# Fitting a nanobody to an ASCH domain

The starting design was a 125-residue nanobody that rested its three CDR loops on a largely helical patch of its target, an ASCH domain-containing protein from Erwiniaceae. Every structure and verdict here came from computation, with no affinity ever measured.

Target sequence: MQYLEIVPRLIPAVRNGTKRHTIRWQEGAVRCGPLTYINQQDPSERLVVWVTEVKTMSLSQAADYLGMSAEWPDPIMLAGMREHYPAIELDSAVVIIHHLSPAATQARFDAGDV

Starting nanobody: DVQLVESGGGLVNPGGSLRLSCAASGRDFAYYIYGWFRQAPGKEREFVVAISYDGSTYDAVSLEGRFTISRDNAKNTVYLQINSLRPEDTAVYYCASGFPIDIVSPNSPDEWQYWGQGTLVTVSS

The predicted pose of the binder on its target:
Amino acid sequence: MQYLEIVPRLIPAVRNGTKRHTIRWQEGAVRCGPLTYINQQDPSERLVVWVTEVKTMSLSQAADYLGMSAEWPDPIMLAGMREHYPAIELDSAVVIIHHLSPAATQARFDAGDV
Amino acid sequence: DVQLVESGGGLVNPGGSLRLSCAASGRDFAYYIYGWFRQAPGKEREFVVAISYDGSTYDAVSLEGRFTISRDNAKNTVYLQINSLRPEDTAVYYCASGFPIDIVSPNSPDEWQYWGQGTLVTVSS
């Protein structure tokens, strides 16, 4: 069983399917398959997603990899990441975890694609 | 931490104009996205307009371009210019901020991290 904590403000985008990845640093290993997001401030609120891909790269490569270079220039991305990880640097190795929406995850379970 | 303090609200006549200010304190003013929301009596807080780090703006479509956001990084201040005021614009107006990496849908108040206390705008009917 694998899980990740998530801050409450990010949960609506996961629930509605617009957030389909997360960038993590120095957290436990994640594999393809089911993953539970747990609300950091309310552990009874949980969302199940299906991890489709896990990539490791330097934080400096993440914006280009995700197609967000115009939105996340290095200083902007680093400031936001430091809200979550105060010691993170641009050369830190991050894990980018891609996943389906909760609805698509449920559809996969309903179709028996476990 | 970031603290946001709105000012400039008051009573205005229909068709008038008003400029609201949002003074931000704390570090890294230049790195945040800033937005204005409003809450009319008995209604949910609704998105008005936002401005990103590079000056790009995002408007609520229903407001017909009457609301203009700007930022002054030298003064750590965000502004909302409201033109052609209507009675339905009566609301408490809130300044909000967050990081671009955390805001997927500016319309959702839940995605914004820091909030001011609000300033009341009353448009006489």

Numbering runs sequentially along each chain and follows no antibody scheme. In the nanobody, Y31 of CDR1 lay on the target helix beginning at P75, and Y53 of CDR2 met the loop before it. CDR3 covered more of that helix and reached a second helical stretch around target R9. Each mutant was built on and compared with the baseline, meaning the best design so far.

## The CDR3 rim and the CDR2 tyrosine

The first substitution, E111S, shortened a CDR3 glutamate that only grazed target R9 and A13. It came out behind in the prediction. No reliable pose emerged, and such light contacts hardly explained the loss, although longer-range attraction to R9 may have mattered.

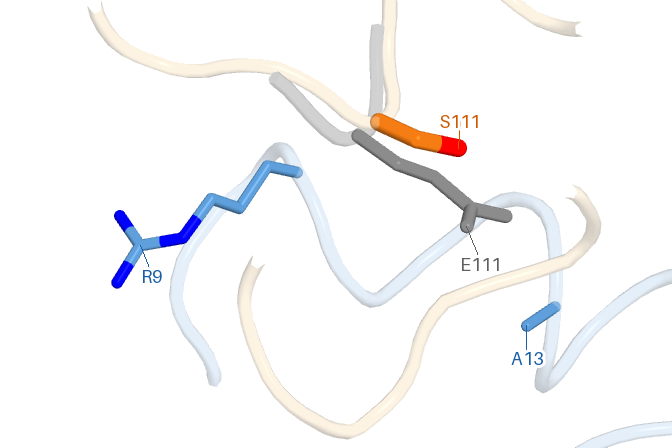
E111S is overlaid on the earlier pose near target R9 and A13, with the old side chain gray, the new one orange and target residues blue. Only one of the repeated predictions is pictured each time, with dashes for its possible hydrogen bonds; the discussion ignores those that don't recur across predictions.

Next came Y53F, F99H and, at the rim, E111D. Y53 had hydrogen-bonded to the backbone of target A70 and leaned on E71, P73 and I76, while F99 covered target A79, G80 and E83. The predicted effect was strongly negative. The complex could not be placed with confidence, and the missing tyrosine hydroxyl was only one possible cause.

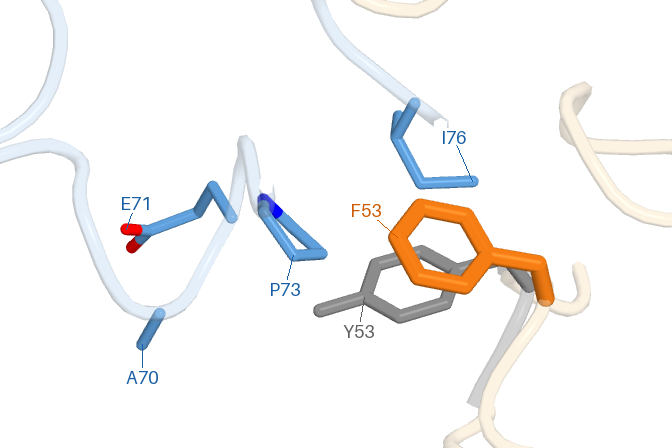
Y53F is overlaid on the earlier pose beside target A70, E71, P73 and I76.

Y53H changed that loop-contacting tyrosine alone. It was computed to be highly unfavorable and gave no dependable pose. Histidine's smaller, more polar ring probably could not both reach the target backbone and cover P73 and I76.

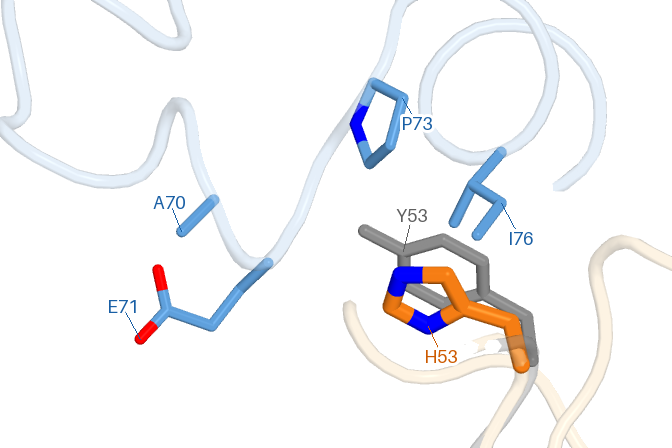
Y53H is shown with target A70, E71, P73 and I76.

## The center of CDR3

D102F replaced an aspartate that formed a salt bridge with target R9, hydrogen-bonded to H84 and touched L10. The mutant fell far behind in the prediction. Its placement was uncertain, but phenylalanine can supply neither polar interaction, which was a likely cost.

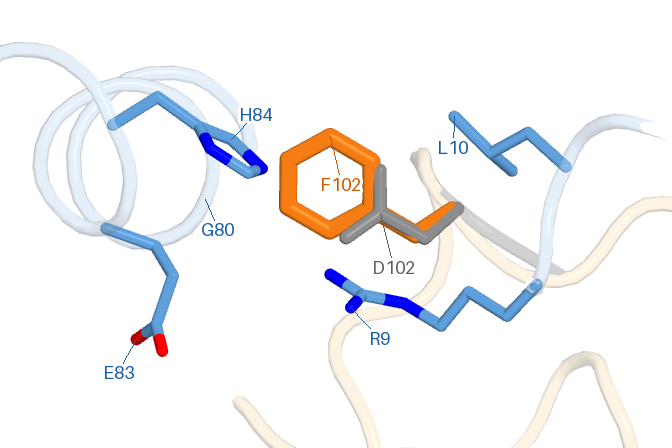
D102F appears among target R9, L10, G80, E83 and H84.

F99W, I101P and D102L altered that aspartate, the phenylalanine over target G80, and an isoleucine nestled among target W72, M77, G80 and M81. Together they were predicted to be severely damaging. No convincing pose remained to distinguish the effects of added bulk, a constrained backbone and a lost charge.

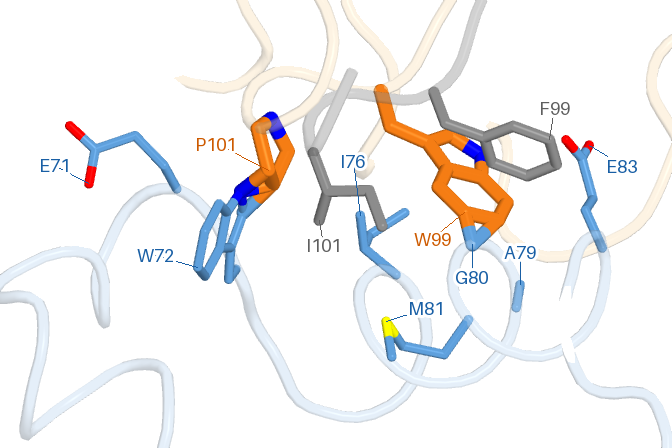
F99W and I101P are drawn near target W72, I76, G80, M81 and E83.

## CDR1 and the flanks of CDR3

Another mutant combined Y31L, Y58K and Q113K. Y31 had rested on target P75, I76 and A79, Y58 had no lasting contact, and Q113 touched target R9 while hydrogen-bonding to E83. The combination came out ahead in the prediction and became the baseline. L31 kept the same partners, suggesting that this nonpolar patch needed no aromatic ring, and K58 stayed out of contact. K113 formed a salt bridge with target E83, perhaps outweighing its proximity to the positive R9, though no substitution was tested alone.

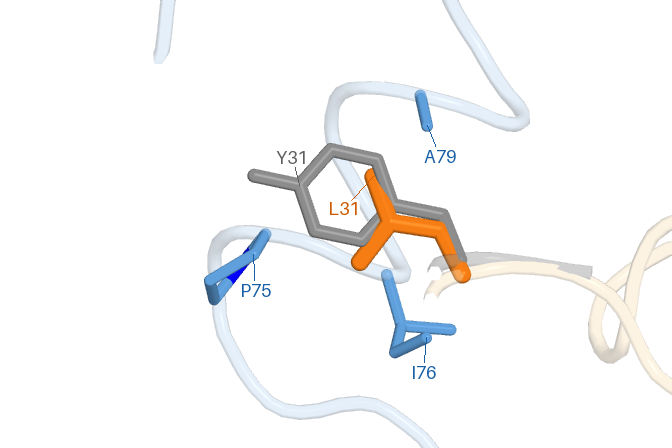
Y31L is shown against target P75, I76 and A79.

V104A trimmed a valine lying against target A13 and T18, while E111D shortened the glutamate near target R9. The pair was computed to be very unfavorable, with no trustworthy pose. Either shorter side chain might have failed to reach this edge of the site.

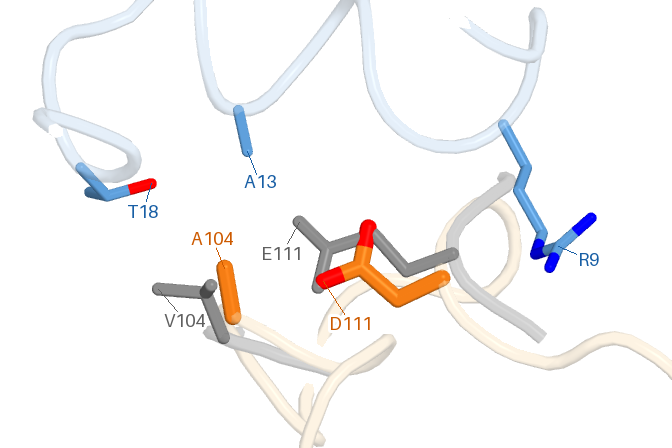
V104A and E111D appear beside target R9, A13 and T18.

D110T exchanged an aspartate that sat against target P12. Its predicted effect was positive, and it was carried forward. T110 kept the same contact, so the gain plausibly came from offering proline's nonpolar ring an uncharged, methyl-bearing neighbor.

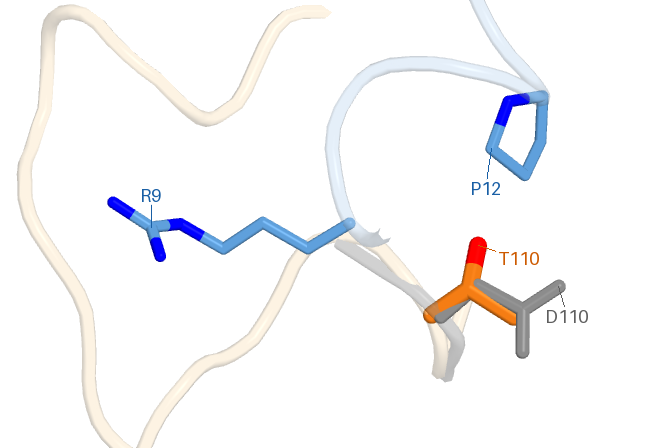
D110T is drawn with target R9 and P12.

L31I, P100E and K113D arrived together. L31 and P100 had both touched target I76, and K113 had paired with target E83. This mutant landed far behind in the prediction and lacked a reliable pose. Aspartate could have repelled E83, and glutamate seemed ill suited to I76, but the causes could not be separated.

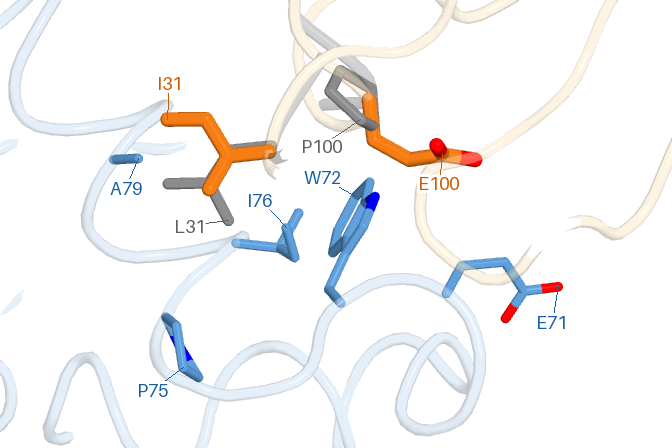
L31I and P100E are shown near target E71, W72, P75, I76 and A79.

## Polar contacts in CDR2 and CDR3

S56R changed a CDR2 serine with no persistent contact, alongside E111S near target R9 and A13. The predicted effect was negative. R56 gained a salt bridge with target E71, and S111 only brushed R9. Binder D102 hydrogen-bonded to target H84, a bond absent from this baseline, but lost contact with L10. Since E111S had already fared poorly alone, it may have masked any benefit from the new bridge.

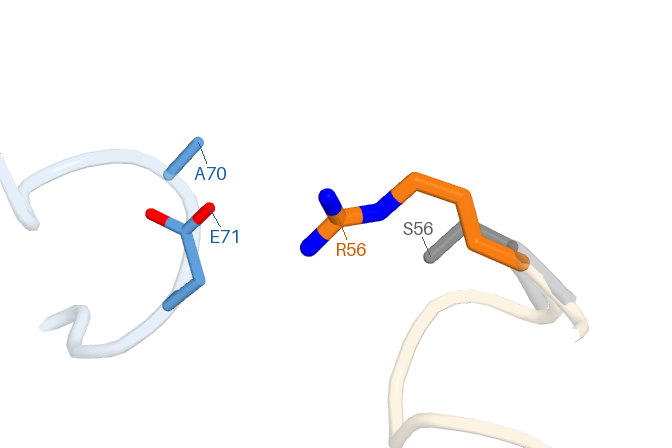
S56R appears next to target A70 and E71.

D102F was tried again on the current baseline, where the aspartate paired with target R9 and touched L10. It was computed to be unfavorable. This time the ring could be placed, against target L10, G80 and H84, while binder L31 lost contact with target A79. The new packing apparently did not repay the lost salt bridge.

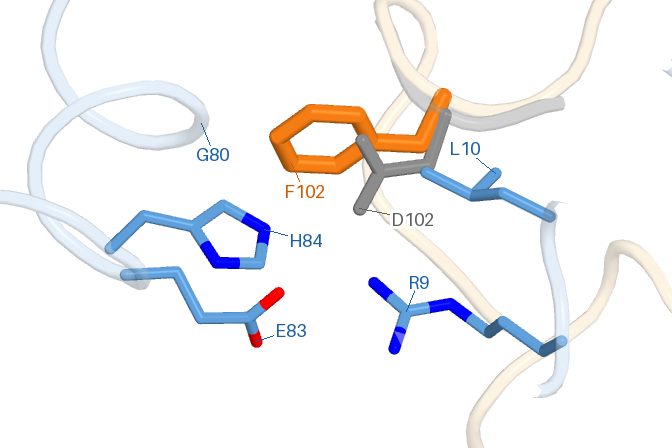
D102F is drawn with target R9, L10, G80, E83 and H84.

Y53H also returned, replacing the tyrosine still bonded to the backbone of target A70. Once more it was predicted to be severely damaging, and the pose was unresolved. The gains elsewhere had seemingly not reduced the design's reliance on this tyrosine.

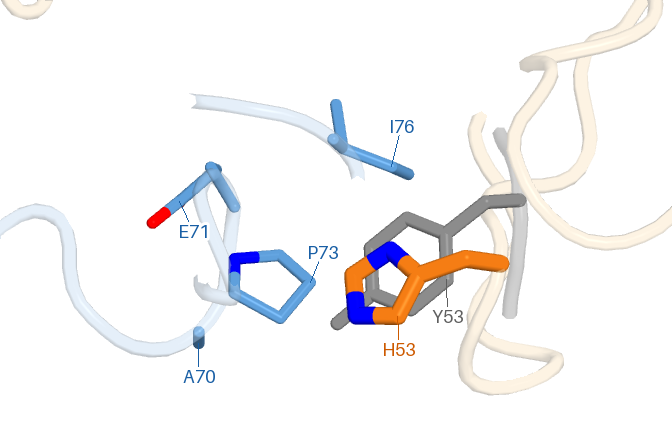
Y53H appears beside target A70, E71, P73 and I76.

## Around the target's W72 and G80

Y53R, I101T and E111Q changed the tyrosine on the target loop, the isoleucine among target W72, M77, G80 and M81, and the rim glutamate. The mutant came out far behind in the prediction, without a credible pose. Threonine may have been too small and polar for that hydrophobic cluster, although both other positions had proved sensitive alone.

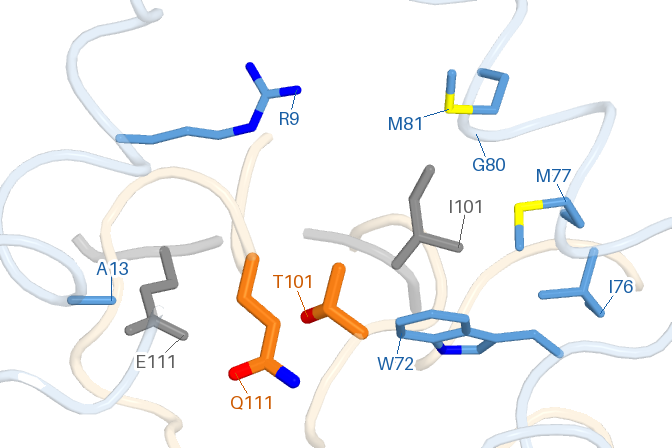
I101T and E111Q are overlaid on the earlier pose near target R9, A13, W72, M77 and M81.

I101L revisited that cluster, joined by T110Y at target P12 and E111W near R9. The computed result was strongly unfavorable. With no secure placement, it remained unclear whether leucine's different branching, two bulky rings or the lost charge was responsible.

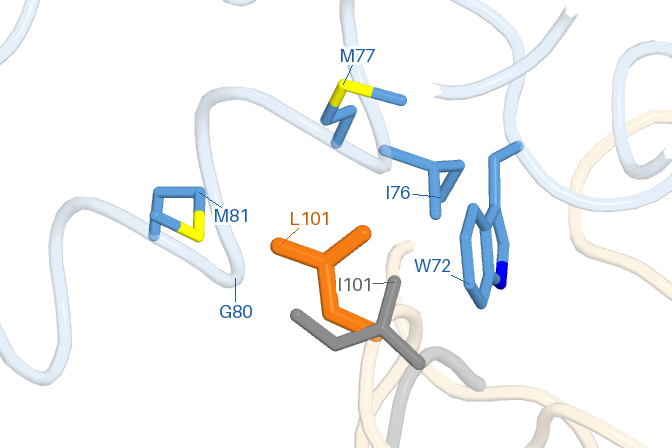
I101L is shown among target W72, I76, M77, G80 and M81.

D102F, removing the partner of target R9, was then paired with N107R, at a position without stable contact. The pair was predicted to be damaging. F102 lay against target L10, G80, E83 and H84, R107 found no partner, and binder L31 again lost target A79. The resemblance to D102F alone pointed to the missing aspartate.

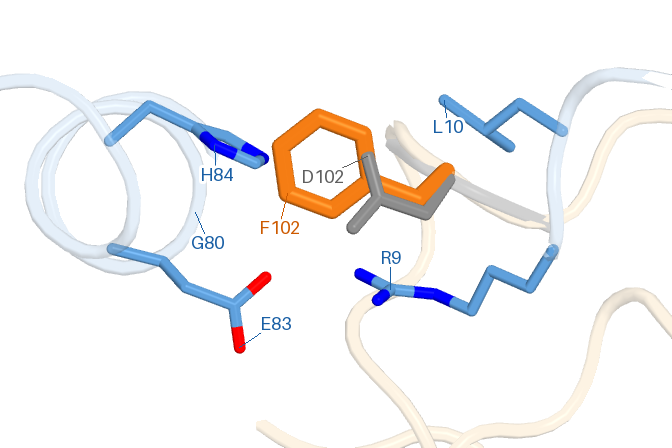
D102F appears alongside target R9, L10, G80, E83 and H84.

## The helix face from I76 to E83

Y32M replaced a CDR1 tyrosine with no sustained contact, and F99N replaced the ring covering target A79, G80 and E83. The pair was predicted to be advantageous and entered the baseline. N99 hydrogen-bonded to the backbone of target I76 and still touched G80, while M32 skimmed E83. Binder D102 regained its bond to target H84, though it now lay near the like-charged E83. Glycine leaves nearby helix backbone accessible, which may have suited a small polar residue at 99, but M32 could also have contributed.

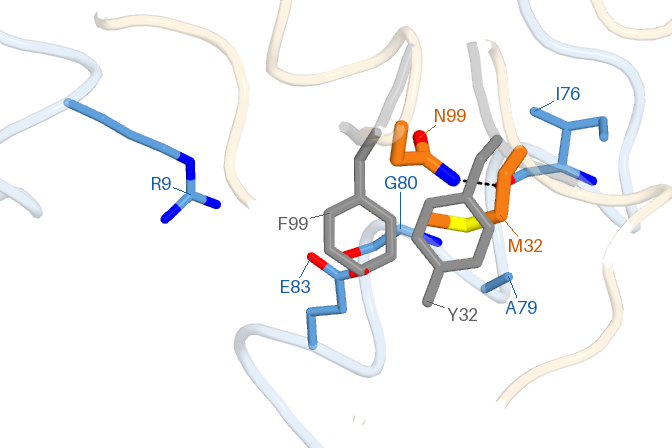
F99N and Y32M are drawn with target R9, I76, A79, G80 and E83.

S56R, at the noncontacting serine, was combined with N99F, which replaced the asparagine bonded to target I76. The mutant came out behind in the prediction. F99 recovered its former contacts, and R56 merely grazed target A70 and E71. Binder Y114 gained a hydrogen bond to target E83, while D102 was no longer close to target L10 or E83. The result was consistent with a useful backbone bond at 99, though it did not isolate one.

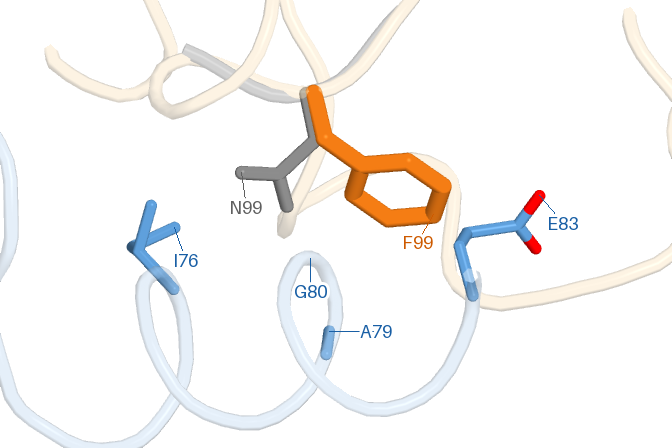
N99F is shown against target I76, A79, G80 and E83.

## The whole interface

The best design carried Y31L, Y32M, Y58K, F99N, D110T and Q113K. It came out far ahead of the start in the prediction, with an interface modelled at moderate confidence.

Final nanobody: DVQLVESGGGLVNPGGSLRLSCAASGRDFALMIYGWFRQAPGKEREFVVAISYDGSTKDAVSLEGRFTISRDNAKNTVYLQINSLRPEDTAVYYCASGNPIDIVSPNSPTEWKYWGQGTLVTVSS

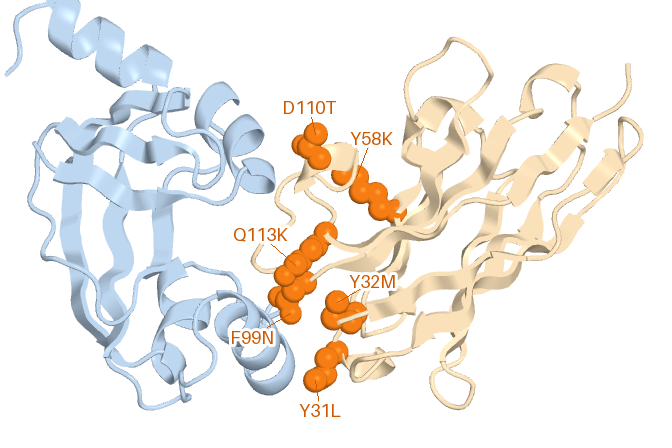
The final complex shows the target in pale blue and the binder in pale orange, with side chains that differ from the start as orange spheres.

The predictions favored a binder with tyrosine at 53 to reach the target's A70 backbone, isoleucine at 101 against W72 and the methionines, and aspartate at 102 to meet R9 and H84. Around these sat nonpolar binder residues: L31 on the helix, P100 against target W72 and I76 with a backbone hydrogen bond to W72, and V104 by target T18. Threonine was preferred to aspartate at 110, beside target P12. A small hydrogen-bond donor at 99 and a positive charge at 113 facing target E83 also appeared favorable, though positions 31, 99, 100, 101, 104 and 113 were only ever changed in combinations.

The predictions most clearly disfavored histidine at 53, phenylalanine at 102 and serine at 111. Every mutant that replaced binder Y53, I101, D102 or even the lightly contacting E111 fell behind, so these were the residues to preserve, even when a substitution offered new contacts.